The target was an anti-sigma factor antagonist from the Bacteroidota/Chlorobiota group.

Target sequence: MSLDTFQIHSQTKDGITVLKLQGELDAQTAVVLEEEFDKLLEKQKFQVITNGQALQYIASAGLGVYMAYIERFRDVGGDIKVTHLSERVQHVFDLLGFTKIIDVLGTDDEATQRFQSTS

Starting minibinder sequence: SNFKPVKPFVDYVLKRLKDADPEKIKKIKDKLDEVEEAVESGSPKAPEALAKLFDLVDELIEEQAQ

Predicted complex (target, then binder):
């Protein structure tokens, strides 16, 4: 496994799982995120934050993963929230109107507060 | 993987970027049709066509993000 392609570091605290995304999320690496979301759903970890601080690039295949999974999490009372996007990645989200579909927030603490205030 | 999630995503992107380069939009629509036909017929070329479709969508998004 190459450390220079795409990695996910997962930590769960107080029922909220933070996935720290590292590298480039593209057609070759999108399956890594898909498999992680599947694992979280199977383990009934429905409150998810993806932290993009180390996410250098997101291609359409990666955007498609978010679109495919957001309803699955919401259908079981959960959500996927996105934090710490770089200016480049944030611009793509804004361009496609993904901020109207997904909660995009500055920090993990803001996302945690959103999970706690809407429950 | 399942083609069904790909079509709604591509349709969504094209709707958001409807004023982008019409030649690139047409190329994406044509490739989407090719992918749909390849998946429906069980063609062994479906994975390659799908990869090309994402390449074209990426090119459109990147052009619009500048």
């Amino acid at each position: 496994m190459s450390l220079d392609t795409f990695q996910i570091h997962s930590q769960t605290k107080d029922g909220i799982t933070v996935l720290k995304l590292q590298g480039e999320l593209d057609a070759q690496t999108a399956v890594v995120l898909e498999e992680e979301f599947d694992k979280l759903l199977e383990k009934q970890k429905f409150q998810v934050i993806t932290n993009g601080q180390a996410l250098q690039y997101i291609a359409s295949a990666g955007l498609g993963v978010y679109m495919a999974y957001i309803e699955r999490f919401r259908d079981v009372g959960g959500d996927i929230k996105v934090t710490h996007l770089s200016e480049r990645v944030q611009h793509v989200f804004d361009l496609l109107g993904f901020t109207k579909i997904i909660d995009v927030l500055g920090t993990d603490d803001e996302a945690t507060q959103r999970f706690q205030s809407t429950s | 993987s399942n083609f069904k999630p790909v079509k709604p995503f591509v349709d969504y992107v094209l709707k958001r970027l409807k004023d982008a380069d019409p030649e690139k939009i047409k190329k994406i629509k044509d490739k989407l049709d090719e992918v749909e036909e390849a998946v429906e017929s069980g063609s062994p070329k479906a994975p390659e066509a799908l990869a090309k479709l994402f390449d074209l969508v990426d090119e459109l998004i990147e052009e619009q993000a500048q």

All structures and outcomes were computed, with binding judged from predicted complexes rather than measured.

The first mutant changed the binder's Leu17 to Met and Glu62 to Arg. Leu17, in helix 1, had packed against target Leu95 and Leu96, while Glu62, in helix 3, had hydrogen bonded to target Tyr57. It ranked lower than the starting design, which remained the reference, the best design so far. Met17 kept both leucine contacts, but Arg62 hardly reached Tyr57, so the lost hydrogen bond was one possible cause.

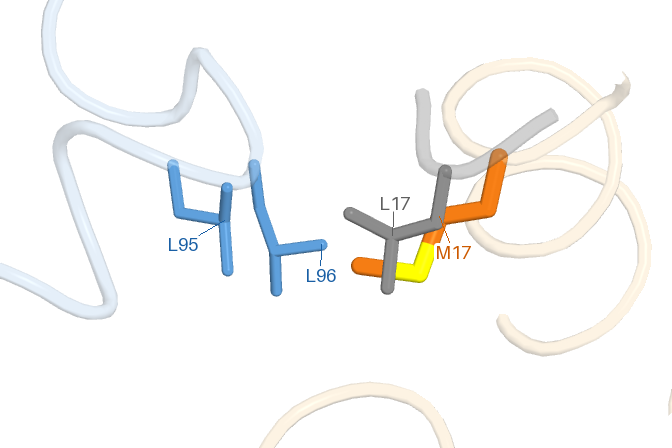
Leu17 to Met beside target Leu95 and Leu96, with the old side chain gray, the new one orange and target residues blue. Dashes in these pictures mark polar contacts in a single prediction; the text counts only contacts that most of the models share.

In binder helix 3, Phe54 to Thr was paired with Asp58 to Glu. Phe54 had rested on target Ser60 and Ala61, its backbone bonding to Ser60. Asp58 had touched target Ala59 and hydrogen bonded to the side chain and backbone of Ser60. The pair ranked far lower. No reliable binding pose emerged; shrinking the ring or lengthening the acid might have spoiled the fit around Ser60.

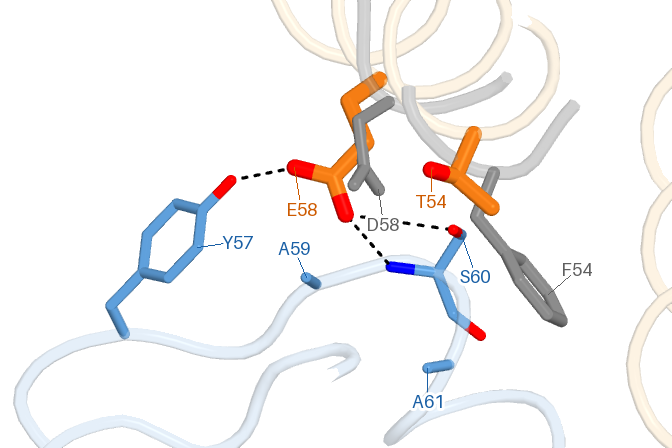
Phe54 to Thr and Asp58 to Glu, with target Tyr57, Ala59, Ser60 and Ala61.

Next came Tyr12 to Ile in helix 1 and Ile61 to Ser in helix 3. Tyr12 had lain against target Met67, Leu96, Phe98 and Ile101 and bonded to the backbone of Leu96 and Gly97; Ile61 had also touched Leu96. This mutant ranked far lower and could not be placed confidently. Both substitutions removed bulk from a hydrophobic patch, and either could have been responsible.

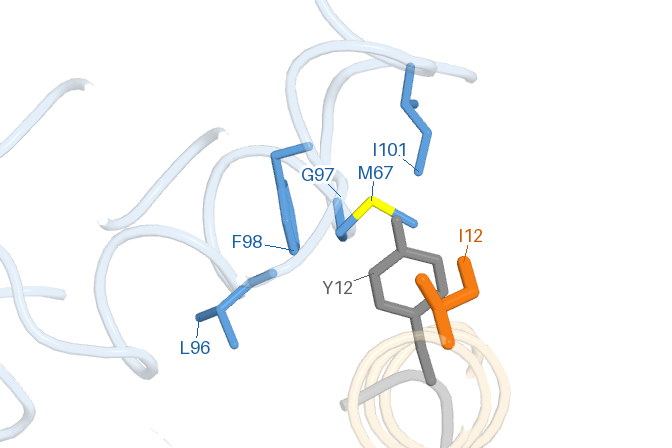
Tyr12 to Ile, with target Met67, Leu96, Gly97, Phe98 and Ile101.

Pro5 to Glu replaced a helix 1 residue that sat against target Ala68. The mutant ranked higher and became the reference. Glu5 kept that contact, while binder Tyr12 lost its bond to target Gly97. These contacts did not explain the gain, though glutamate may have suited the helix or the positive charge of nearby target Arg72.

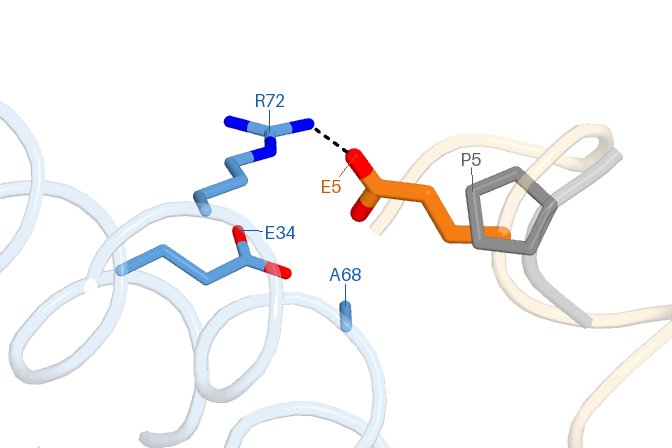
Pro5 to Glu, with target Glu34, Ala68 and Arg72.

Glu5 to Ser was combined with Phe9 to Tyr, both in helix 1. Glu5 had touched target Ala68, and Phe9 had nestled among target Ser60, Leu63, Gly64, Met67 and Phe98. The result ranked lower than the reference. Ser5 only grazed Ala68, whereas Tyr9 retained the ring's contacts and added a hydrogen bond to Ser60. Losing the glutamate, or burying a hydroxyl in a mostly nonpolar site, may have outweighed that bond.

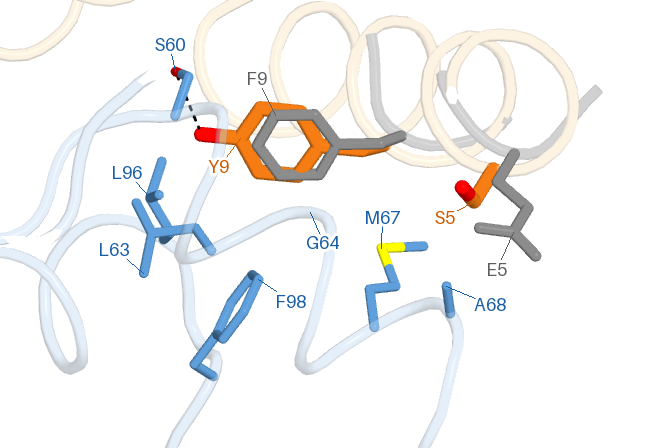
Phe9 to Tyr and Glu5 to Ser, with target residues including Ser60, Met67, Ala68 and Phe98.

Ala51 to Asn altered a helix 3 position with no persistent target contact. The ranking was essentially unchanged, and the substitution was dropped. Asn51 made no lasting contact either, which probably explained the indifference.

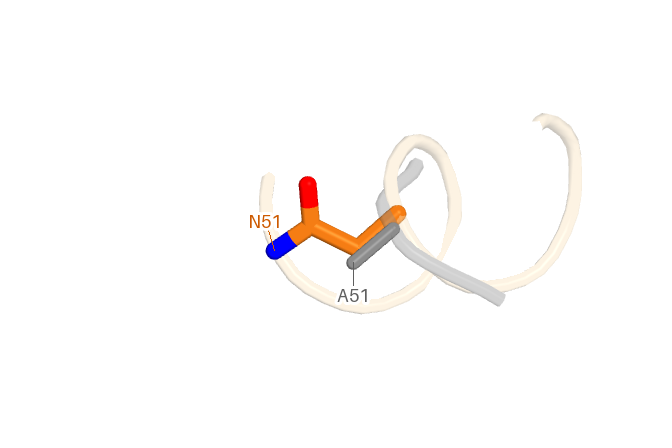
Ala51 to Asn, with no target residue near enough to draw.

Phe9 to Asp and Glu62 to Asn replaced the ring lodged by target Leu63, Met67 and Phe98 and the acid bonded to target Tyr57. Together they ranked far lower. The prediction gave no trustworthy pose. A charge in the hydrophobic site of Phe9 seemed the likelier cause, although it was not tested alone.

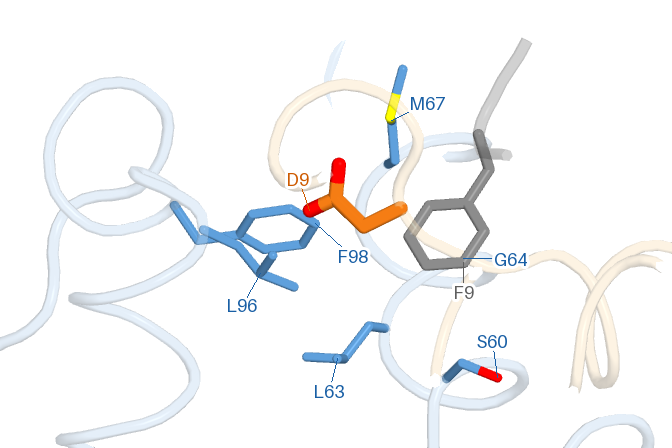
Phe9 to Asp, laid onto the earlier design's pose, with target Ser60, Leu63, Gly64, Met67, Leu96 and Phe98.

Another mutant carried Ser1 to Tyr and Leu17 to Ile. Ser1, in the binder's N-terminal loop, had only brushed target Glu34, while Leu17 had contacted target Leu95 and Leu96. It ranked far lower. Tyr1 packed against target Glu34, Gly64 and Val65 and bonded to the backbone of Ala61 and Val65, but Ile17 lost Leu95. The beta-branched isoleucine may have fitted the helix poorly, or the tyrosine may have carried a cost despite its contacts.

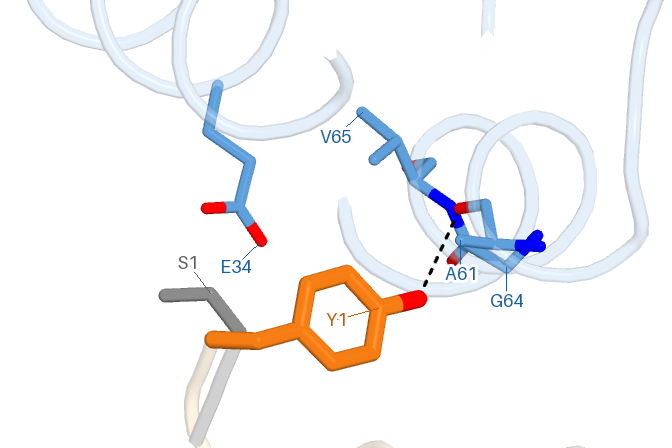
Ser1 to Tyr, with target Glu34, Ala61, Gly64 and Val65.

Phe54 to His exchanged the ring lying on target Ser60 and Ala61 for a smaller, polar one. The mutant ranked about level with the reference and was not kept. His54 still touched Ala61 and hydrogen bonded to Ser60, apparently an even trade for the lost packing.

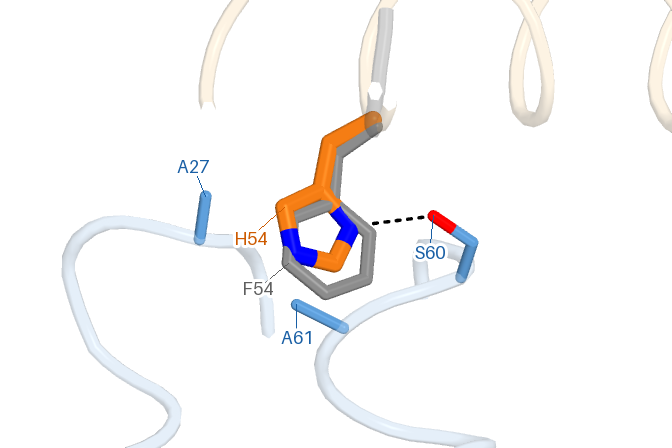
Phe54 to His, with target Ala27, Ser60 and Ala61.

Ser1 to Leu and Ala65 to Leu changed opposite ends of the binder. Ser1 had scarcely met target Glu34, and Ala65, in helix 3, had bonded through its backbone to target His91. Ranking higher, this mutant became the reference. Leu1 packed against target Glu34, Gly64 and Val65, its backbone bonding to Glu34, while Leu65 covered target His91, Val92 and Leu95. Broader hydrophobic coverage probably helped, though neither leucine could be credited separately.

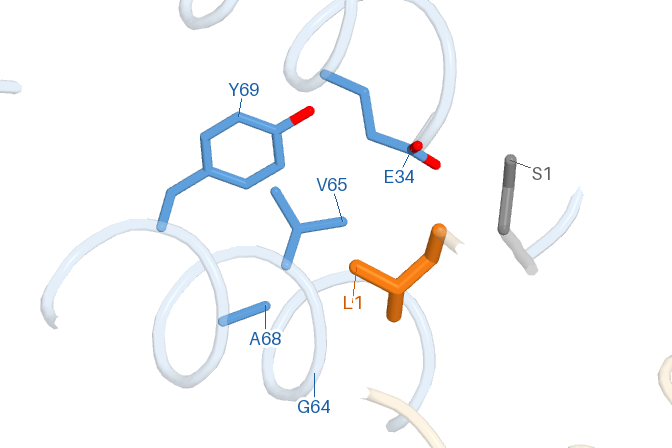
Ser1 to Leu, with target Glu34, Gly64, Val65, Ala68 and Tyr69.

Pro8 to Lys was then tried with Phe54 to His. Pro8, in helix 1, had made only glancing contact with target Met67, and Phe54 had lain on target Ser60 and Ala61. The combination ranked higher, and both substitutions entered the reference. Lys8 formed a salt bridge with target Glu71, the His54 side chain bonded to Ser60, and binder Leu1 additionally reached target Ala68 and Tyr69. Since His54 alone had been neutral in an earlier background, Lys8 was the likelier contributor, through its charge or the removal of a helical proline.

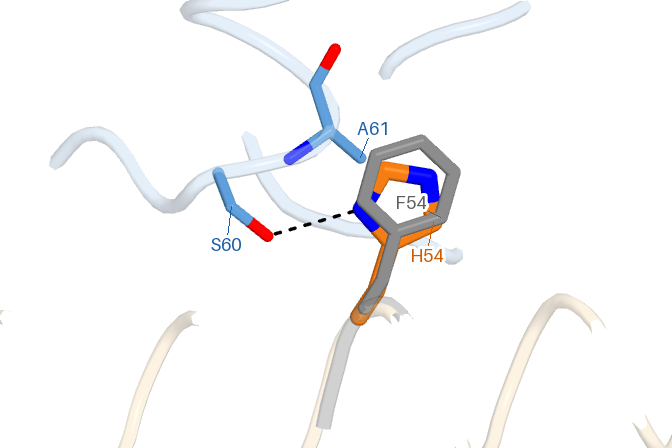
Phe54 to His, with target Ser60 and Ala61.

His54 to Leu and Leu65 to Gln followed. His54 had engaged target Ser60 and Ala61, and Leu65 had spanned target His91, Val92 and Leu95. The ranking hardly moved, so the reference stood. Leu54 lost the side-chain bond to Ser60, and Gln65 touched only His91. Binder Tyr12 regained its bond to target Gly97, while binder Arg16 lost one to target Leu95. Both substituted positions appeared tolerant, unless opposing effects had cancelled.

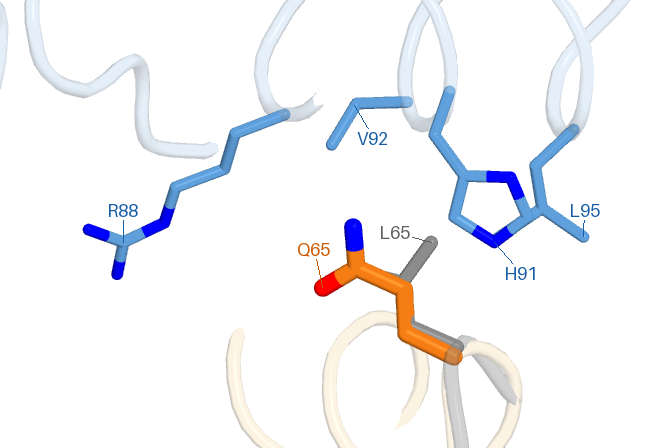
Leu65 to Gln, with target Arg88, His91, Val92 and Leu95.

Leu50 to Ile changed a helix 3 residue lacking any stable contact with the target. It ranked about the same and was set aside. Ile50 also stayed out of the interface, where such a conservative exchange presumably mattered little.

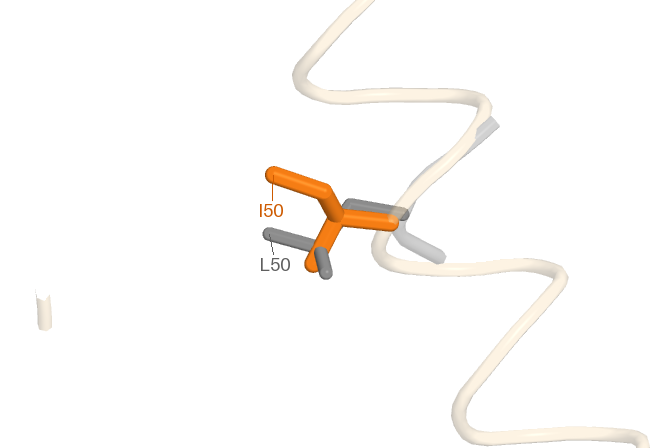
Leu50 to Ile, with no target residue close enough to show.

Arg16 to Lys shortened a helix 1 side chain that had leaned on target Leu96 and bonded to the backbone of Leu95. No clear change in rank followed, and arginine was retained. Lys16 kept the packing without the hydrogen bond, suggesting that the bond was dispensable.

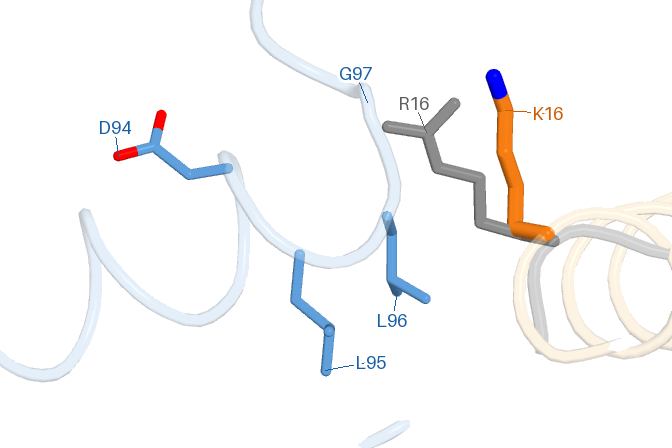
Arg16 to Lys, with target Asp94, Leu95, Leu96 and Gly97.

Asp58 to Phe removed the carboxylate that had touched target Ala59 and bonded to the side chain and backbone of Ser60. This mutant ranked lower. Phe58 spread over target Tyr57, Ile58, Ala59 and Ser60, and binder Glu62 gained a salt bridge with target Arg88. However, the aspartate's hydrogen bonds vanished, as did the backbone bond from binder His54 to Ser60 and the contact of binder Leu17 with target Leu96. Polar pairing with Ser60 seemed worth more than the added surface.

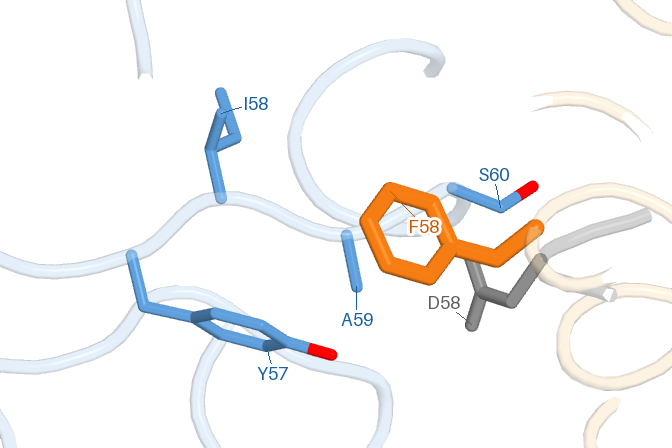
Asp58 to Phe, with target Tyr57, Ile58, Ala59 and Ser60.

Tyr12 to Leu was paired with Arg16 to Tyr. Tyr12 had contacted target Met67, Leu96 and Phe98 and bonded to the Leu96 backbone; Arg16 had touched Leu96 and bonded to the backbone of target Leu95. The mutant ranked far lower. Leu12 met target Met67, Phe98 and Ile101, and Tyr16 lay on target Leu96 and Gly97, but neither hydrogen bond survived. Binder Leu1 also lost its bond to target Glu34 and its packing on Gly64 and Val65. Because Lys16 had been tolerated, losing Tyr12 was a plausible cause, though a ring at position 16 might also have hurt.

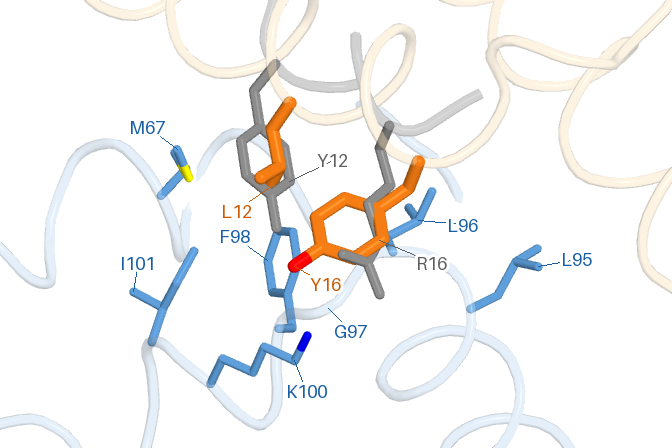
Tyr12 to Leu and Arg16 to Tyr, with target residues including Met67, Leu95, Leu96, Gly97 and Phe98.

The best design carried Ser1 to Leu, Pro5 to Glu, Pro8 to Lys, Phe54 to His and Ala65 to Leu. It ranked far higher than the start, with a confidently predicted interface in which binder Glu5 also formed a salt bridge with target Arg72.

Final sequence: LNFKEVKKFVDYVLKRLKDADPEKIKKIKDKLDEVEEAVESGSPKAPEALAKLHDLVDELIEEQLQ

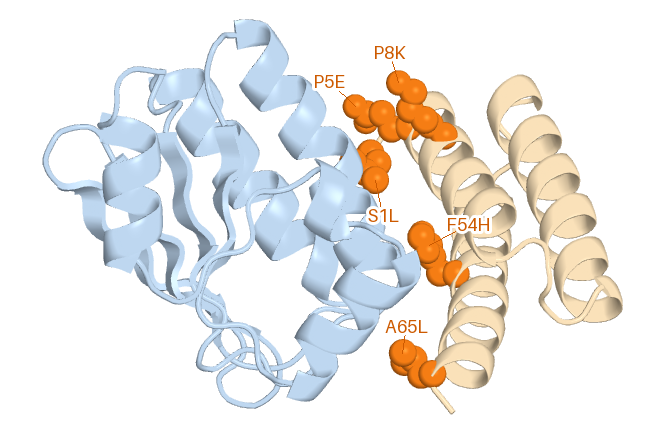
The final complex, with the target pale blue, the binder pale orange and side chains that differ from the start as orange spheres.

The predictions favored a binder with an aromatic center: Phe9 against target Leu63, Met67 and Phe98, and Tyr12 packing beside it while bonding to the backbone of target Leu96. Binder Val13, Arg16 and Leu17 completed the cover over that leucine, and the short, polar Asp58 suited target Ser60. Around this center, the favored designs placed Glu5 and Lys8, instead of prolines, opposite target Arg72 and Glu71, and leucines at binder positions 1 and 65. Binder position 54 accepted Phe or His, or Leu alongside Gln65, and position 16 accepted Lys. The predictions argued against Phe at binder position 58 and, on the evidence of paired substitutions only, against added polarity at 9, aliphatic replacements at 12, Ile17 with Tyr1, and Thr54 with Glu58.